Interviewer: The target is human nucleoredoxin-like protein 2 (NXNL2): MVDILGERHLVTCKGATVEAEAALQNKVVALYFAAARCAPSRDFTPLLCDFYTALVAEARRPAPFEVVFVSADGSSQEMLDFMRELHGAWLALPFHDPYRHELRKRYNVTAIPKLVIVKQNGEVITNKGRKQIRERGLACFQDWVEAADIFQNFSV

The starting binder is a nanobody, numbered sequentially along its chain: QLQLVESGGGLVQPGGSLRLSCEASGFTFRDYAMGWYRQAPGKQRELVAFITYNGKTNYADSVKGRFTISRDNAKNTVYLQMNSLRPEDTAIYYCAAGDYKMVWPSGSYEVTFDNWGKGTPVTVSS

Folding the sequences together gives this model.
């Protein structure tokens, strides 16, 4: 369980609601701070989607990995359109959840896109997830899962 | 590891032209902002030009209209075409890679470079 999300609910791009604890339990969690009108976010999001798809959606044994989008968008519709257009099949904080702003403060996010990799207790594994994916591709996940101390078979 | 290798520098007469190249290796080149800096003897390193992953460009005032930055993502290469060269363009030219980000929540943009090549010298003299 990721303690920082506790009993909160998350949403899919289709509007379904899921309980954060159930969805994130025993996984490496990537907090993805981004916005639709941010050109660098729009360019990185497909790379993150490829990364997620290879680890989770198309793997023989899906990796214990989940992405939670923390939107900096100005409206619910912009956030949803962005998710439908470019995002992978991951999760997001609801647009109207004020906790989006608390997470920004907690992880000192001053520019976007930002990808913060965290343990179940919210401790930062790395705040340079975007750079690591860009430079090392799928290989960086091995470091993340080791740091998270998660023991689960998966294909990478 | 990200590696940047510049080439194309040399000696050229005033009014001449040079084309600098910078080849990047081992990463997703398309997601980097790329830039050229220069450092003349006794001066601070200054930004000459940058280009974002989707082709947006920016130039120092001193080179506008004379220099053109471009990129070829298929070859992982960024170029600086330098025309109408002047003695004050004499410097070591460095290729750089970094991030183009939006400051949140203000919405302003910034470029930060954290990966550098070793440089290629350019001398403009008679």
């Amino acid at each position: 369980m990721v303690d920082i999300l506790g009993e909160r609910h998350l949403v899919t791009c289709k509007g379904a609601t899921v309980e954060a604890e159930a969805a994130l339990q025993n996984k490496v969690v990537a907090l993805y701070f981004a916005a639709a009108r941010c050109a660098p976010s729009r360019d990185f999001t497909p790379l993150l989607c490829d990364f997620y798809t290879a680890l989770v959606a198309e793997a023989r044994r899906p990796a214990p990995f989940e992405v939670v989008f923390v939107s900096a968008d100005g409206s619910s519709q912009e956030m949803l359109d962005f998710m439908r257009e470019l995002h992978g099949a991951w999760l997001a904080l609801p647009f109207h959840d004020p906790y989006r702003h608390e997470l920004r403060k907690r992880y000192n996010v001053t520019a976007i896109p930002k990808l913060v990799i965290v343990k179940q207790n919210g401790e930062v594994i790395t705040n340079k997830g975007r750079k690591q994916i860009r430079e090392r591709g799928l290989a960086c996940f091995q470091d993340w899962v080791e740091a998270a101390d998660i023991f689960q078979n998966f294909s990478v | 590891q990200l590696q940047l290798v510049e080439s194309g520098g040399g000696l050229v007469q005033p009014g001449g032209s040079l084309r600098l190249s910078c080849e990047a290796s081992g990463f997703t080149f398309r997601d980097y902002a790329m830039g050229w800096y220069r450092q003349a003897p006794g001066k601070q390193r200054e930004l000459v030009a940058f280009i974002t992953y989707n082709g947006k460009t920016n130039y120092a005032d001193s080179v506008k209209g004379r220099f053109t930055i471009s990129r070829d993502n298929a070859k992982n290469t960024v170029y600086l075409q330098m025309n109408s060269l002047r003695p004050e363009d004499t410097a070591i030219y460095y290729c750089a890679a970094g991030d183009y980000k939006m400051v949140w929540p203000s919405g302003s943009y910034e470029v930060t470079f954290d990966n550098w090549g070793k440089g290629t010298p350019v001398t403009v003299s008679s």

All structures and mutation effects here are computed predictions, not measurements.

Is the variant with P105Q and N115F a stronger binder than the start?

Designer: No, it is predicted to be weaker, so the start remains the current lead. In the binder's CDR3, Pro105 has no steady target contact, and Asn115 only grazes the target's Lys131 and Glu135. Neither replacement is placed reliably, so the contacts don't explain the loss.

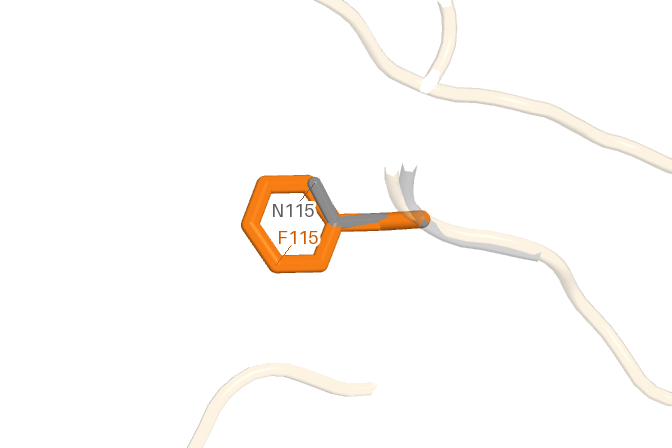
N115F, with the old binder overlaid on the new pose, the old side chain gray and the new orange; target residues, otherwise blue, are too distant to appear. Only one of the repeated predictions is pictured each time, with dashes for its possible hydrogen bonds; the text counts only contacts that most of the models share.

Interviewer: A colleague thinks Y53T with N115M binds more poorly. Does it?

Designer: No, predicted binding is comparable, and neither mutation is kept. Tyr53 in CDR2 rests against the target's Pro40 and Asp43, but where Thr53 and Met115 sit is uncertain.

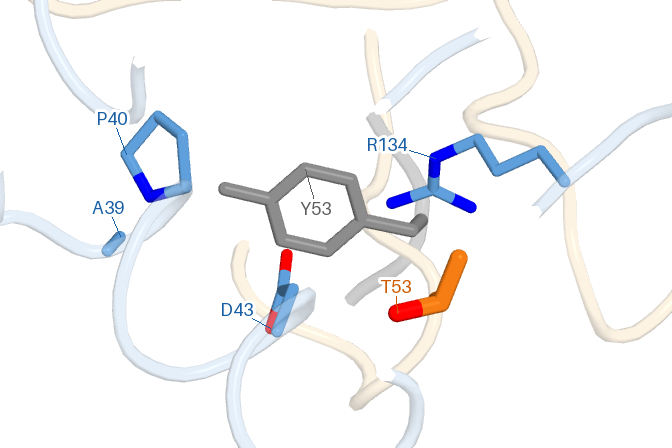
Y53T, with target residues Ala39, Pro40, Asp43 and Arg134.

Interviewer: Is binding lower or higher after K56R and N115Y?

Designer: Higher, as modelled, and this becomes the current lead. In CDR2, Lys56 has no steady partner, whereas Arg56 forms a salt bridge with the target's Asp43. Tyr115 lies against the target's Glu135 and hydrogen-bonds to it, where asparagine hardly reaches. Either mutation could account for the gain.

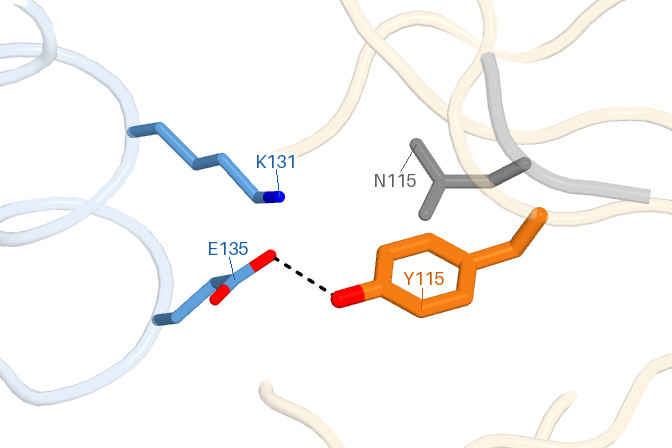
N115Y, with target residues Lys131 and Glu135.

Interviewer: Does K101Y make a stronger binder?

Designer: No, it is predicted to be equivalent and is set aside. Lysine and tyrosine at this CDR3 position both lean on the target's Ala111, so the ring finds no new partner.

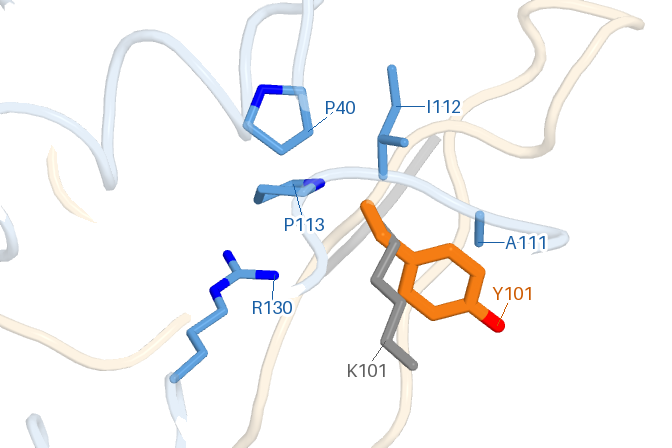
K101Y, with target residues Ala111, Ile112, Pro113 and Arg130.

Interviewer: Is it true, as my colleague suspects, that Y109L weakens binding?

Designer: No, computed binding is comparable, and Tyr109 stays in CDR3. Both side chains cover the target's Pro40, suggesting that a nonpolar surface is enough for that contact.

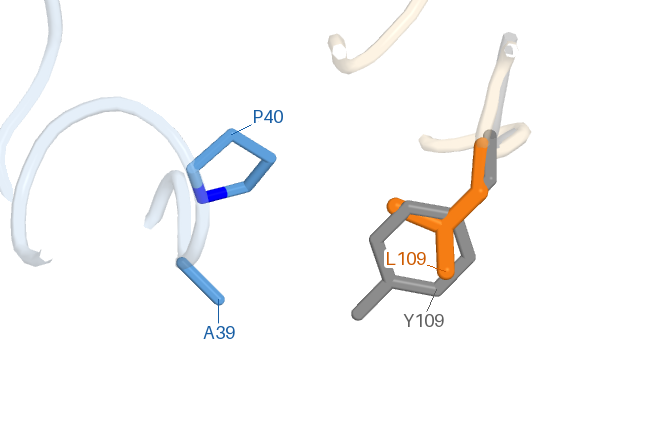
Y109L, with target residues Ala39 and Pro40.

Interviewer: Is binding lower or higher after K101F?

Designer: Neither; the prediction is essentially unchanged, and the current lead stands. Phenylalanine meets the target's Ala111 just as lysine and tyrosine do. Removing the positive charge is apparently not enough to help.

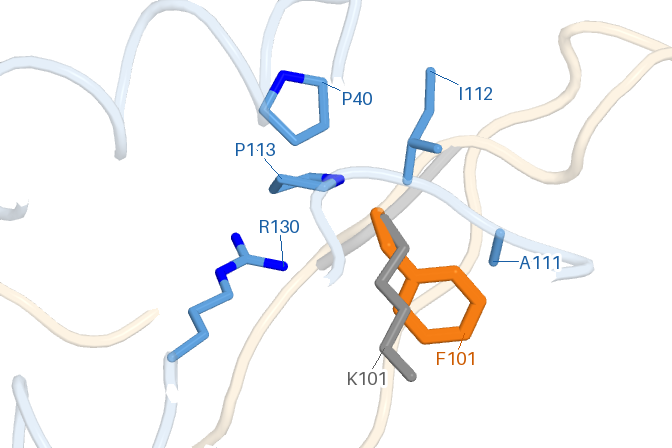
K101F, with target residues Ala111, Ile112, Pro113 and Arg130.

Interviewer: Is the K101T variant stronger than the current lead?

Designer: Yes, it is predicted to be far stronger, and it takes over. Thr101 trades contact with the target's Ala111 for Ile112 and Pro113. Nearby, the binder's Trp104 gains packing against the target's Arg37 and Cys38, and hydrogen-bonds to the backbone of Ala72 instead of packing against it. A short, branched side chain probably fits this target loop better than lysine or either ring.

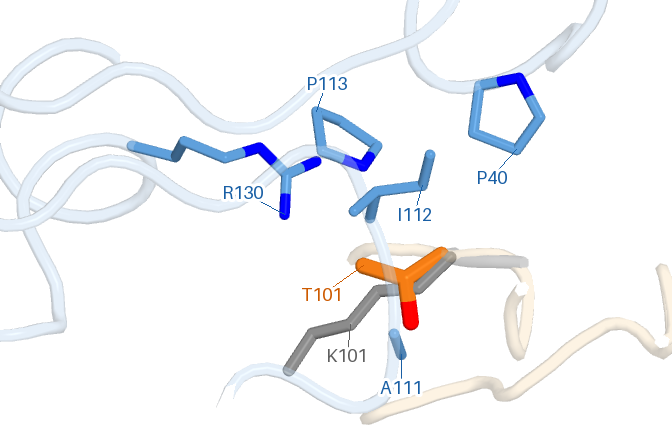
K101T, with target residues Ala111, Ile112, Pro113 and Arg130.

Interviewer: My colleague expects poorer binding from T52R. What is your opinion?

Designer: Modelled binding is comparable, so it isn't kept. Thr52 in CDR2 only brushes the target's Asp43. Arg52 forms a salt bridge there, but the binder's Arg56 loses its own, so one bridge seems simply to replace another.

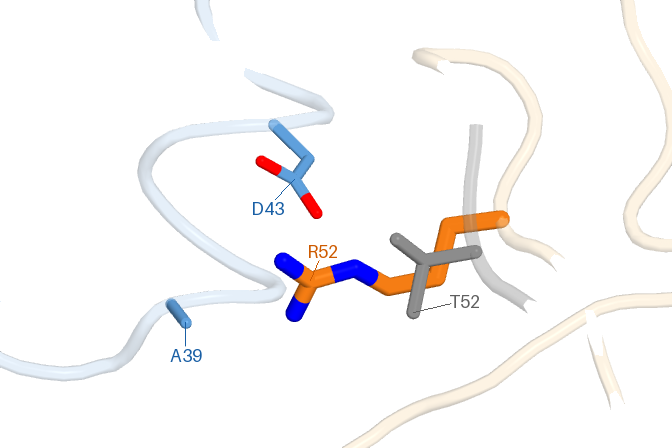
T52R, with target residues Ala39 and Asp43.

Interviewer: In the trial of Y32N with M102I, does binding fall or rise?

Designer: It falls sharply in the prediction, and both are dropped. Tyr32 in CDR1 lies against the target's Arg134 and hydrogen-bonds to Glu135, while Asn32 scarcely reaches Arg134. In CDR3, Ile102 preserves methionine's packing against the target's Cys38 and Pro40 and its backbone hydrogen bond with Ile112. That points toward the lost ring, though the mutations aren't separated, and the binder's Asn54 and Arg56 also lose bonds to the target's Asp43.

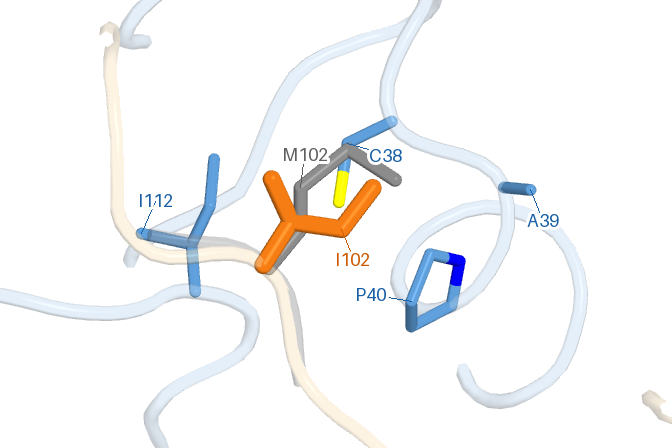
M102I, with target residues Cys38, Ala39, Pro40 and Ile112.

Interviewer: Do N54G and D99E give a stronger binder?

Designer: Yes, it is predicted to be stronger and becomes the current lead. In CDR2, Gly54 hydrogen-bonds to the target's Asp43 through its backbone, replacing asparagine's side-chain contacts. In CDR3, the longer Glu99 keeps aspartate's salt bridges with the target's Arg130 and Arg134 and adds packing against Arg130.

The binder's Arg30 also engages the target's Pro46 backbone, Leu47 and Asp50, although its Arg56 and Tyr100 let go of the target's Asp43. Neither mutation can take the credit alone.

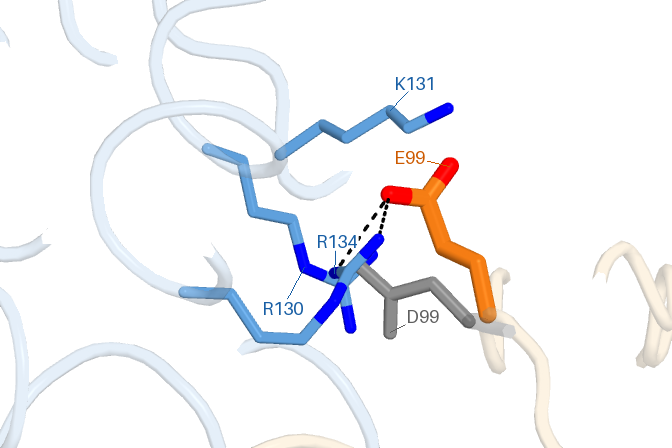
D99E, with target residues Arg130, Lys131 and Arg134.

Interviewer: Does G54I with E99D bind more poorly, as my colleague thinks?

Designer: Yes, far more poorly by prediction, so neither is kept. Ile54 presses against the target's Asp43 without glycine's backbone hydrogen bond. Asp99 retains both salt bridges but loses packing against the target's Arg130, and the binder's Arg30 loses its hold. Bulk at 54, shorter reach at 99, or both may be responsible.

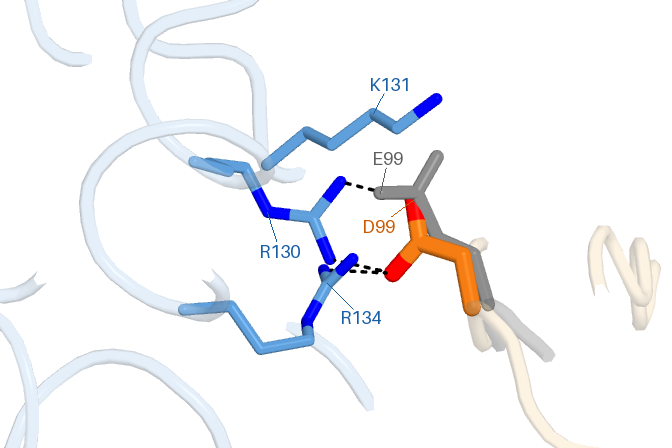
E99D, with target residues Arg130, Lys131 and Arg134.

Interviewer: Is binding lower or higher after Y32E and G54Y?

Designer: Much lower, as computed, and the current lead stands. Glu32 only skims the target's Arg134, so an opposite charge apparently doesn't substitute for tyrosine's packing. Tyr54 contacts the target's Asp43 but lacks glycine's backbone bond, and the binder's Arg30 again disengages. Both positions figure in earlier large losses, but always in paired mutations.

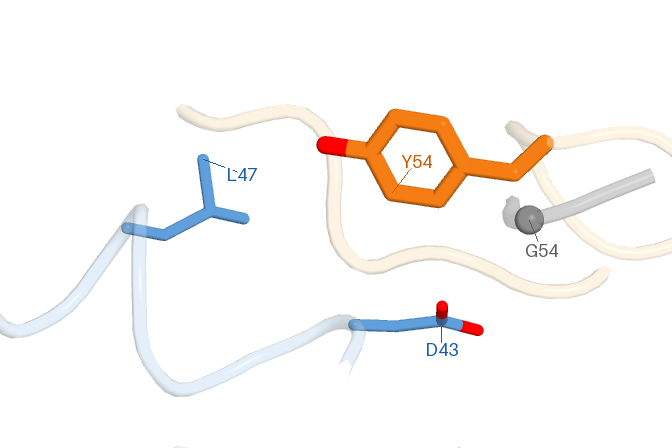
G54Y, with target residues Asp43 and Leu47.

Interviewer: Is the Y100W variant a stronger binder?

Designer: No, it is predicted to be weaker, and Tyr100 stays in CDR3. Tryptophan keeps the packing against the target's Ala39 and Pro40 and the backbone hydrogen bond to Arg130, and adds a bond to Asp43. However, the binder's Tyr53 and Gly54 lose their contacts with that aspartate, and its Asp114 comes close to the target's like-charged Glu135. The larger ring may disturb more than it adds.

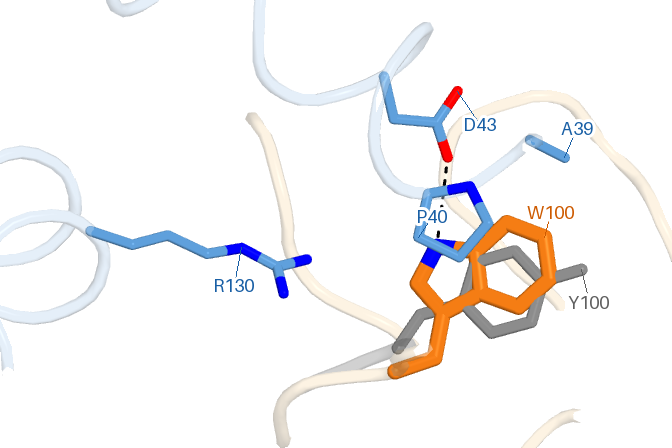
Y100W, with target residues Ala39, Pro40, Asp43 and Arg130.

Interviewer: My colleague thinks Y53T alone weakens binding. Do you agree?

Designer: Yes, predicted binding is weaker, so Tyr53 stays. Its ring rests on the target's Asp43, which threonine hardly reaches, and the binder's Arg30 loses its contacts too. Y53T with N115M is neutral in the earlier trial, so the ring's value may depend on the surrounding sequence, or that second mutation may mask the cost.

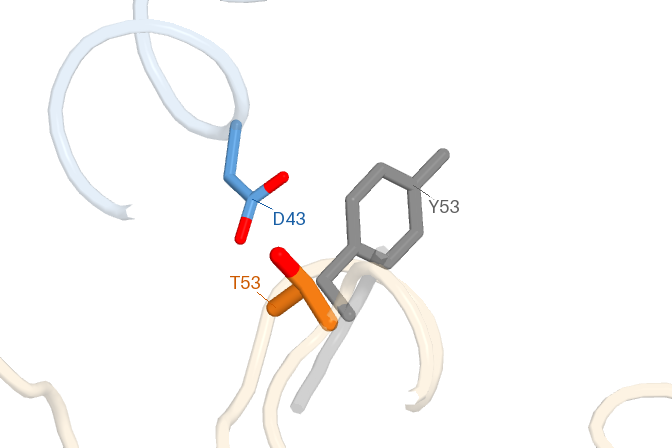
Y53T, with target residue Asp43.

Interviewer: Which design ranks best overall?

Designer: The one carrying N54G, K56R, D99E, K101T and N115Y, predicted to bind far better than the start: QLQLVESGGGLVQPGGSLRLSCEASGFTFRDYAMGWYRQAPGKQRELVAFITYGGRTNYADSVKGRFTISRDNAKNTVYLQMNSLRPEDTAIYYCAAGEYTMVWPSGSYEVTFDYWGKGTPVTVSS

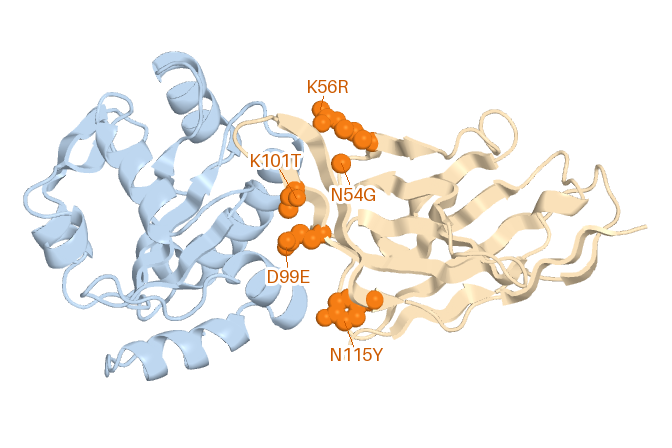
The final complex, with the target pale blue, the binder pale orange and side chains that differ from the start as orange spheres.

Interviewer: What does this target want from a binder?

Designer: The predictions favor a close fit between CDR3 and the target loop around Ile112. Threonine at binder position 101 is the clearest single gain, while Met102 and Trp104 supply nonpolar packing and backbone hydrogen bonds to the target's Ile112 and Thr110.

At the target helix bearing Arg130, Arg134 and Glu135, they favor acids and tyrosines: the binder's Asp31 and Glu99 for salt bridges, Tyr32 for packing, and Tyr115 for packing and a hydrogen bond. Along the target helix from Ala39 to Asp50, they favor the binder's Tyr100, Tyr53 and Gly54, with Arg30 bridging to Asp50. The binder's Arg56 ends up against the target's Ala39, and position 109 tolerates leucine.

They argue against tryptophan at binder position 100, threonine at 53 in the final design and, on evidence from paired mutations, bulk at 54 or losing the ring at 32. Aromatics at 101 and a second arginine directed at the target's Asp43 bring no predicted benefit.